# Designing a nanobody against isochorismatase hydrolase

The target is a bacterial isochorismatase hydrolase: MGKFFLDKTNAALVIIDIQDRLAAAMKVKNEVIKNCLHLIELSKMLNIPIVVTEQYPKGLGRTLVEIKEQLPVYQPIEKLTFSCCEEPNFLNEIKKLDKMSIILTGMETHICVLQTCIGLLREGFNVHIVRDAVCSRAKENWKTGIEFMRDAGAAITCTETVLFQLLKVAGTEEFKAISKKIK

The starting nanobody, numbered sequentially rather than by an antibody scheme: QVQLQESGGGLVQAGGSLRLSCAASGRTSSLFLMGWFRQAPGKEREFVAAVRLNDGKTYNADSVKGRFTISRDNAKNTVSLQMNSLKPEDTAVYYCAAGYFSSVREEDYNYWGQGTQVTVSS

All structures and binding effects here are computed predictions, and experiments might show something different.

## Mutant 1

Problem: Would p.Arg27His with p.Asn110Thr likely compromise the binder's hold on the target?

Solution: Unlikely; the hold is predicted to tighten, and this mutant becomes the incumbent. In CDR3, Asn110 only grazes the target, whereas Thr110 rests against target Glu173 and Ala177, and neighbouring binder Tyr111 gains a hydrogen bond to target Glu174. Position 27 in CDR1 makes no lasting contact either way. Threonine's methyl group may improve the fit, but neither change is tested alone.

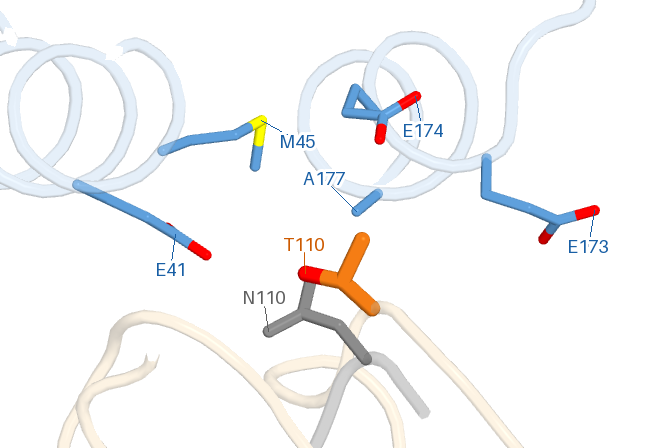
The p.Asn110Thr change near target Glu173, Glu174 and Ala177, with the old side chain gray, the new one orange and target residues blue. Dashes in these pictures mark polar contacts in a single prediction; the text follows the consensus of the predictions, so the two can differ.

## Mutant 2

Problem: What happens to binding when the binder carries p.Glu107Ile?

Solution: Predicted binding improves, and the change joins the incumbent. In CDR3, Glu107 hardly reaches target Lys180 and Lys181, while Ile107 lies against both, although binder Asp108 loses its packing against Lys181. Lysine carries its charge at the end of a long hydrocarbon stem, and isoleucine probably suits those stems.

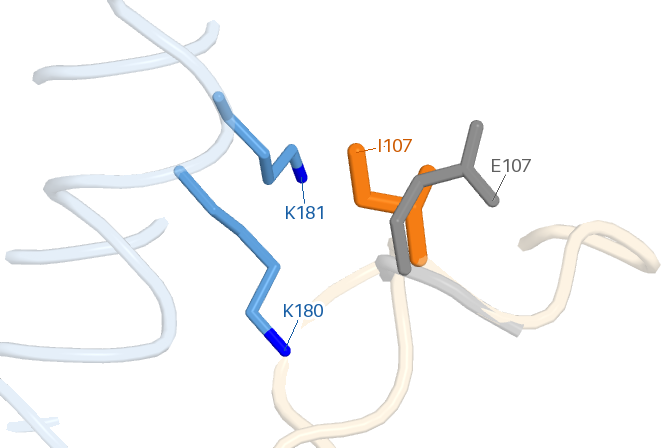
The p.Glu107Ile change beside target Lys180 and Lys181.

## Mutant 3

Problem: If the binder carried p.Tyr100Phe and p.Ile107Glu, would it bind more strongly?

Solution: No, binding is expected to weaken, so the incumbent stays. In CDR3, Phe100 keeps tyrosine's backbone hydrogen bond to target Lys44 and its packing against Lys44 and Met45. Binder Glu107 largely lets go of target Lys180 and Lys181, though binder Asp108 regains its packing. Undoing the previous gain could explain the loss.

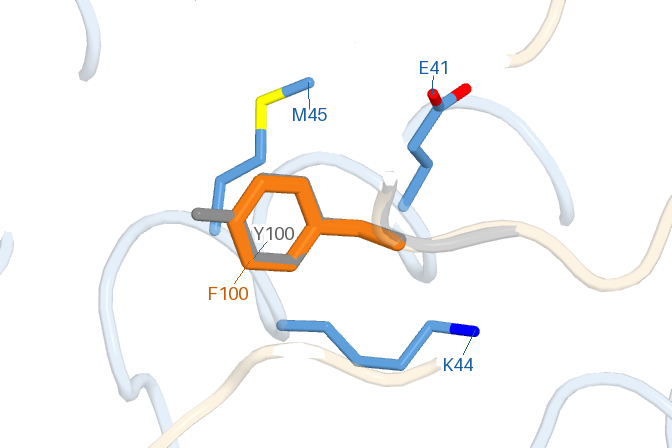
The p.Tyr100Phe change beside target Glu41, Lys44 and Met45.

## Mutant 4

Problem: Is the effect of p.Phe32Leu on affinity positive, negative, or null?

Solution: Strongly negative in the prediction. Phe32 in CDR1 nestles against target Lys44, Gln70 and Leu71, but leucine only brushes this patch. In CDR2, Asn54 loses its hydrogen bond to the backbone of target Pro72, and Lys57 its salt bridge to target Glu69. Hydrophobicity alone seems insufficient without the broad, flat ring.

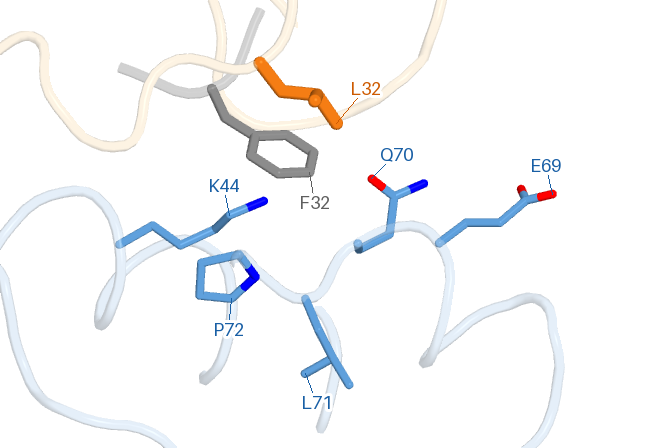
The p.Phe32Leu change near target Lys44, Gln70 and Leu71.

## Mutant 5

Problem: Would p.Arg52Asn with p.Phe101Tyr likely compromise the binder's hold?

Solution: Yes, the modelled hold suffers badly. Arg52 in CDR2 forms a salt bridge with target Glu69 and hydrogen-bonds to its backbone; short, neutral asparagine does neither. Phe101 in CDR3 sits against target Leu37, Glu41 and Gln70, while tyrosine merely skims Lys44. The binder shifts, and its Lys57 also parts from target Glu69. Either change could be responsible.

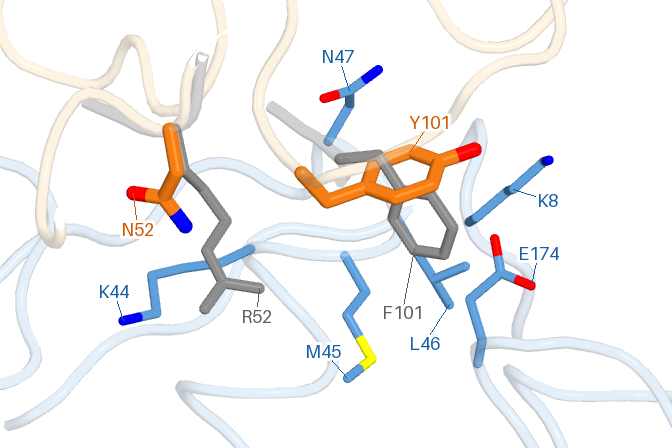
The p.Phe101Tyr and p.Arg52Asn changes, with the old binder laid onto the new pose and target Lys44, Met45 and Asn47 drawn.

## Mutant 6

Problem: What happens to binding when the binder carries p.Asp108Tyr?

Solution: Predicted binding deteriorates sharply. Asp108 in CDR3 forms a salt bridge with target Lys181, which bulky, neutral tyrosine cannot reproduce. The mutant cannot be placed reliably on the target, so blaming the lost charge pair is an inference.

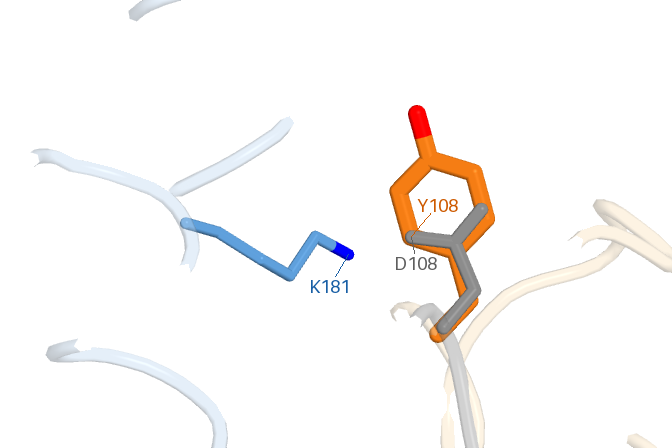
The p.Asp108Tyr change near target Lys181, overlaid on the earlier design's pose.

## Mutant 7

Problem: If the binder carried p.Ser29Phe, would it bind more strongly?

Solution: No, binding is expected to weaken greatly. Ser29 in CDR1 only just reaches target Asn47, and with phenylalanine no dependable complex emerges. A large ring might disturb the loop, but the contacts do not explain the result.

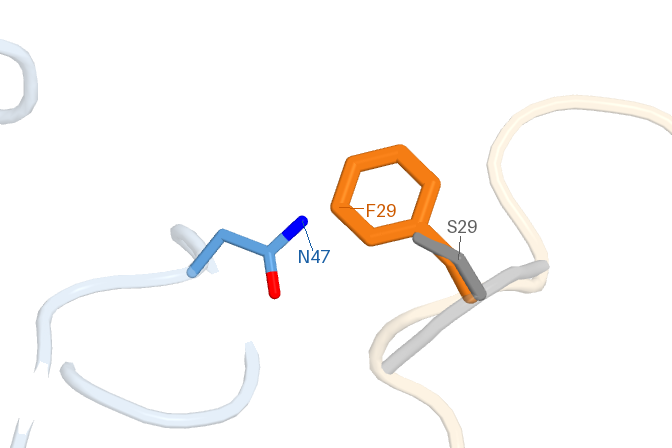
The p.Ser29Phe change near target Asn47, overlaid on the earlier design's pose.

## Mutant 8

Problem: Is the effect of p.Phe32Ser with p.Tyr100Met on affinity positive, negative, or null?

Solution: The computed effect is strongly negative. Binder Ser32 trades the ring's packing for a hydrogen bond to target Lys44, and the links from binder Asn54 and Lys57 disappear. Binder Met100 keeps tyrosine's contacts and adds target Glu41, while binder Thr110 reaches target Met45. The losses resemble those of mutant 4, which casts suspicion on position 32 without clearing methionine.

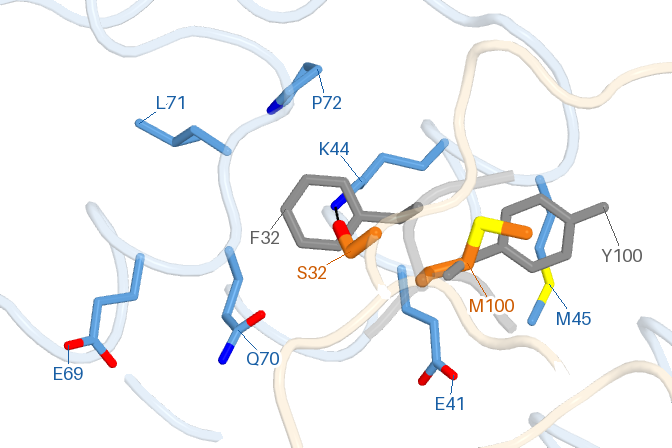
The p.Tyr100Met and p.Phe32Ser changes near target Glu41, Lys44, Met45 and Gln70.

## Mutant 9

Problem: Would p.Tyr100Phe with p.Ile107Asp likely loosen the binder's hold?

Solution: Yes, it is predicted to loosen greatly. Binder Phe100 again preserves tyrosine's contacts, while Asp107 leans on target Lys180 but loses Lys181. Only aspartate in place of glutamate separates this from mutant 3, so the shorter acid appears even less suitable, perhaps because it offers the lysine stems less nonpolar surface.

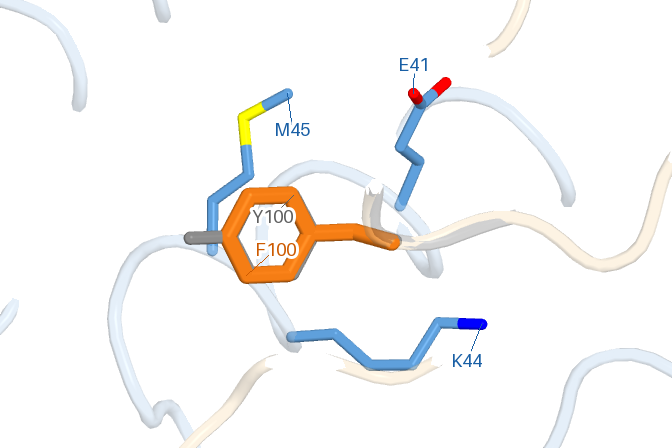
The p.Tyr100Phe change with target Glu41, Lys44 and Met45.

## Mutant 10

Problem: What happens to binding when the binder carries p.Ser29Tyr and p.Phe32Thr?

Solution: Modelled binding falls steeply. In CDR1, Tyr29 settles against target Asn47, and Thr32 hydrogen-bonds to target Lys44; binder Thr110 also gains target Met45. Yet the Phe32 packing vanishes, along with the links from binder Asn54 and Lys57. The new contacts apparently cannot compensate, though each change's share is unknown.

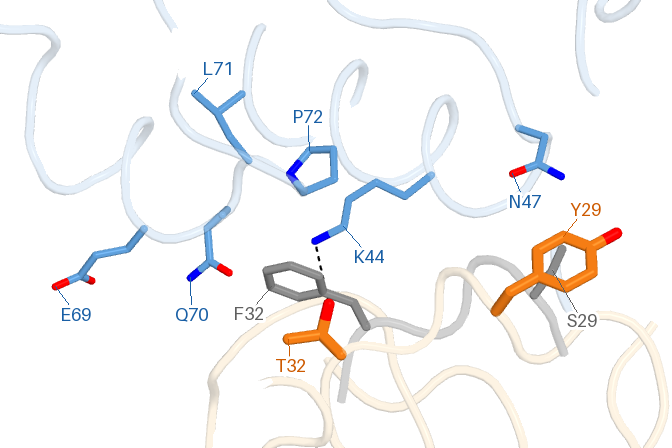
The p.Phe32Thr and p.Ser29Tyr changes near target Lys44, Asn47 and Gln70.

## Mutant 11

Problem: If the binder carried p.Tyr100Asn and p.Tyr111Asn, would it bind more strongly?

Solution: No, it is predicted to bind far more weakly. In the incumbent's CDR3, Tyr100 covers target Lys44 and Met45, while Tyr111 lies along target Glu173 and Glu174, hydrogen-bonding to the latter. Small, polar asparagines probably cannot replace that much surface, but the mutant's placement is too uncertain to reveal its contacts.

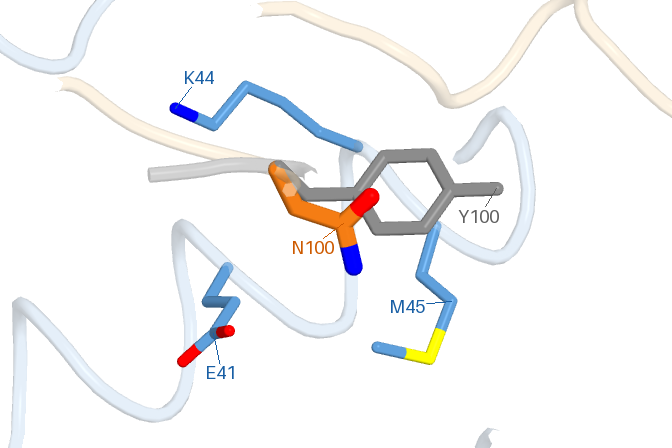
The p.Tyr100Asn change near target Lys44 and Met45, overlaid on the earlier design's pose.

## Mutant 12

Problem: Is the effect of p.Phe32His on affinity positive, negative, or null?

Solution: Negative, as modelled. Binder His32 replaces phenylalanine's packing with hydrogen bonds to target Lys44 and the backbone of Glu69. Binder Lys57 loses its salt bridge, but Asn54 keeps its hydrogen bond. A flat ring may preserve some local geometry, which would explain a milder loss than with leucine.

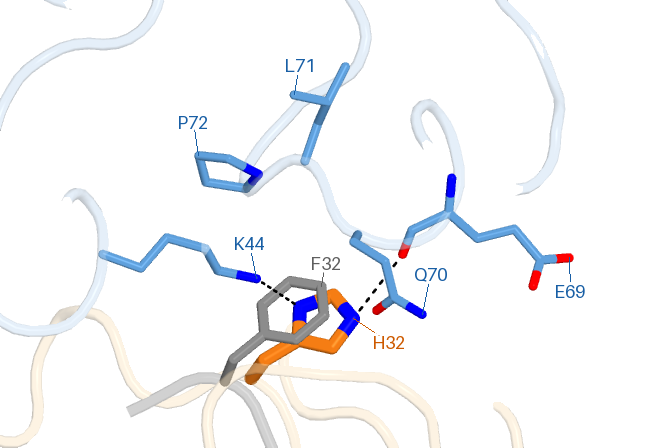
The p.Phe32His change near target Lys44, Glu69 and Pro72.

## Mutant 13

Problem: Would p.Phe32Gln with p.Phe101Gln likely compromise the binder's hold?

Solution: Yes, severely, according to the prediction. Both binder rings touch target Gln70, with Phe32 extending to target Lys44 and Leu71, and Phe101 to target Leu37 and Glu41. With glutamines, no trustworthy bound arrangement appears. Flexible amides are probably poor substitutes for rigid, nonpolar rings.

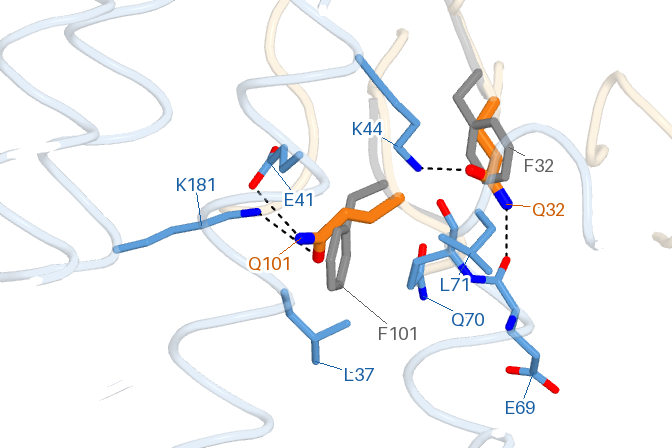
The p.Phe101Gln and p.Phe32Gln changes with target Leu37, Glu41, Lys44 and Gln70.

## Mutant 14

Problem: What happens to binding when the binder carries p.Tyr100Phe and p.Thr110Asp?

Solution: Computed binding deteriorates greatly, and the binder's position becomes uncertain. Its Thr110 normally meets target Glu173 and Ala177, so aspartate would bring a negative charge close to another. Repulsion is plausible, but Phe100 may contribute too, even though it retains target Lys44 and Met45 in earlier mutants.

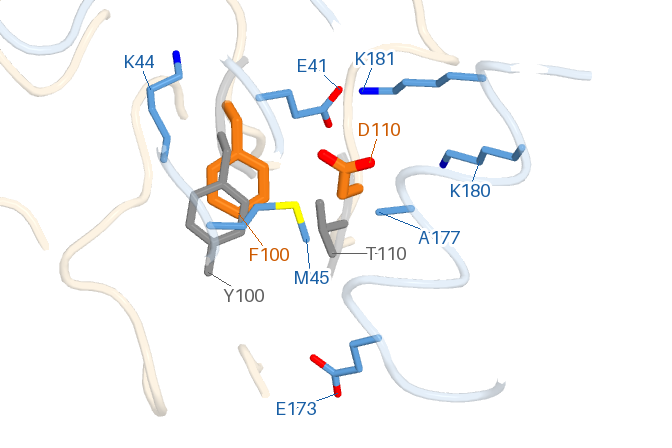
The p.Tyr100Phe and p.Thr110Asp changes with target Lys44, Met45, Glu173 and Ala177.

## Mutant 15

Problem: If the binder carried p.Phe32Tyr and p.Thr110Asp, would it bind more strongly?

Solution: No, much weaker binding is expected, and no convincing complex forms. Binder Tyr32 adds a hydroxyl where phenylalanine fits against target Lys44, Gln70 and Leu71. Binder Asp110, shared with mutant 14, may again repel target Glu173, but neither change is isolated.

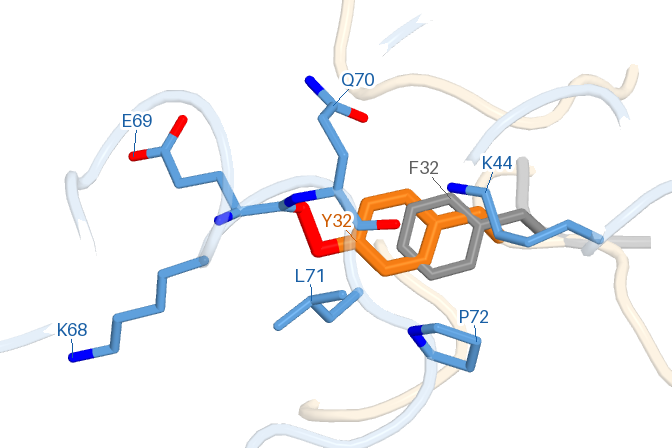
The p.Phe32Tyr change with target Lys44, Glu69, Gln70 and Leu71.

## Mutant 16

Problem: Is the effect of p.Phe32Gly with p.Ile107Val on affinity positive, negative, or null?

Solution: The predicted effect is strongly negative. Lacking a side chain, binder Gly32 makes no stable contact, and the links from binder Asn54 and Lys57 break, although Ser30 gains packing against target Lys44. Binder Val107, shorter than isoleucine, keeps target Lys181 but loses Lys180. Both changes remove packing, so both may matter.

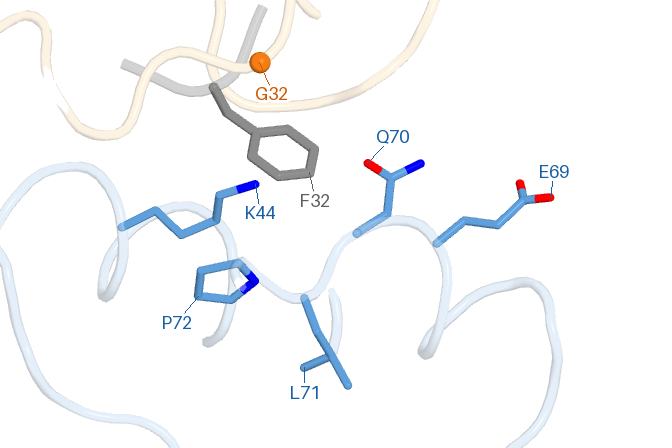
The p.Phe32Gly change near target Lys44, Gln70 and Leu71.

## Mutant 17

Problem: Would p.Asp108Phe likely weaken the binder's hold?

Solution: Yes, the modelled hold weakens drastically. Phenylalanine cannot form aspartate's salt bridge with target Lys181, and the mutant has no well-defined place on the target. As with tyrosine in mutant 6, lost charge, added bulk or both could be the cause.

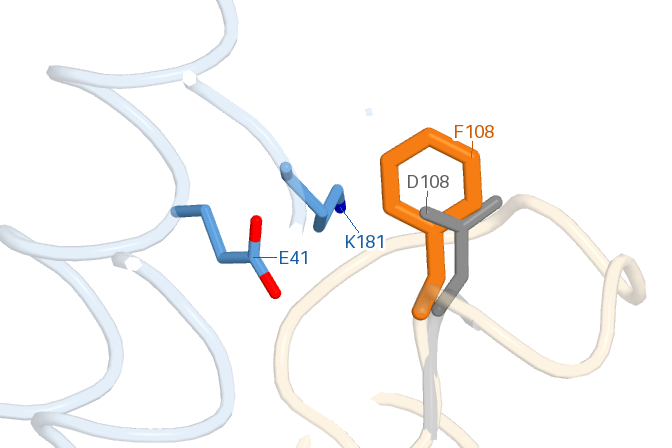
The p.Asp108Phe change with target Glu41 and Lys181, overlaid on the earlier design's pose.

## Mutant 18

Problem: What happens to binding when the binder carries p.Tyr59Arg and p.Ile107Glu?

Solution: Predicted binding deteriorates. Tyr59 in CDR2 grazes target Glu69, and arginine finds no steady partner despite its complementary charge. Binder Glu107 makes a backbone hydrogen bond to target Lys180, and Asp108 regains packing against target Lys181, but isoleucine's packing is gone. Mutant 2 suggests that this loss matters; arginine's share is unresolved.

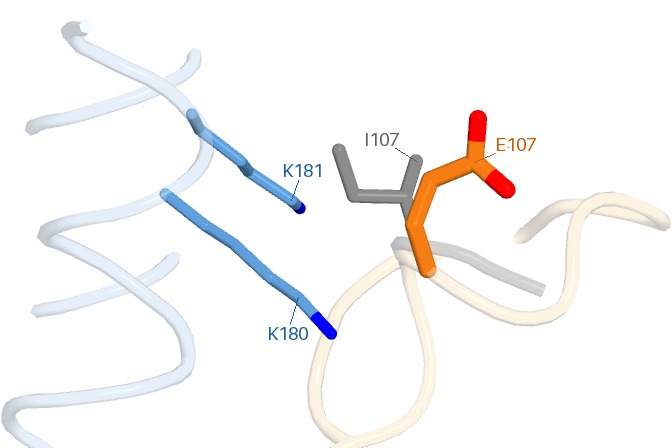
The p.Ile107Glu change beside target Lys180 and Lys181.

## What this target wants

The best design is mutant 2, which carries p.Arg27His, p.Glu107Ile and p.Asn110Thr; no later change is kept. It is predicted to bind far better than the starting nanobody, with moderate confidence in the modelled interface.

Its sequence: QVQLQESGGGLVQAGGSLRLSCAASGHTSSLFLMGWFRQAPGKEREFVAAVRLNDGKTYNADSVKGRFTISRDNAKNTVSLQMNSLKPEDTAVYYCAAGYFSSVREIDYTYWGQGTQVTVSS

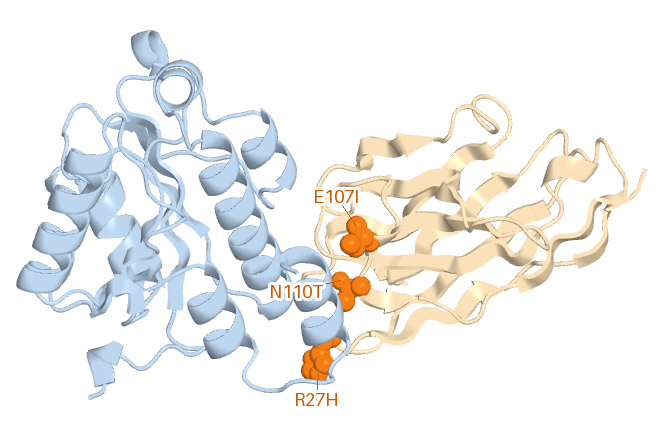
The whole final complex, with the target pale blue, the binder pale orange and the side chains that differ from the start as orange spheres.

The predictions favor aromatic packing around target Lys44, Met45 and Gln70. The clearest case is binder Phe32, where leucine and histidine each fall short, and whose ring appears to support the CDR2 contacts. Binder Tyr100 and Phe101 also seem worth keeping, though they are only changed in pairs. Nearby, the favored design pairs its positive Arg52 and Lys57 with target Glu69, while its Ser30, Asn54 and Ser102 hydrogen-bond to target Lys44, Pro72 and Gln70, respectively.

Along the target helix from Glu173 to Lys181, the predictions favor a binder with hydrophobic Ile107 against the lysines, acidic Asp108 for the salt bridge, small, neutral Thr110 and aromatic Tyr111. They disfavor acids at binder position 107, aromatic rings at 108, phenylalanine at 29 and, less certainly, aspartate at 110. On this charged surface, they repeatedly prefer existing snug packing to a new hydrogen bond made in its place.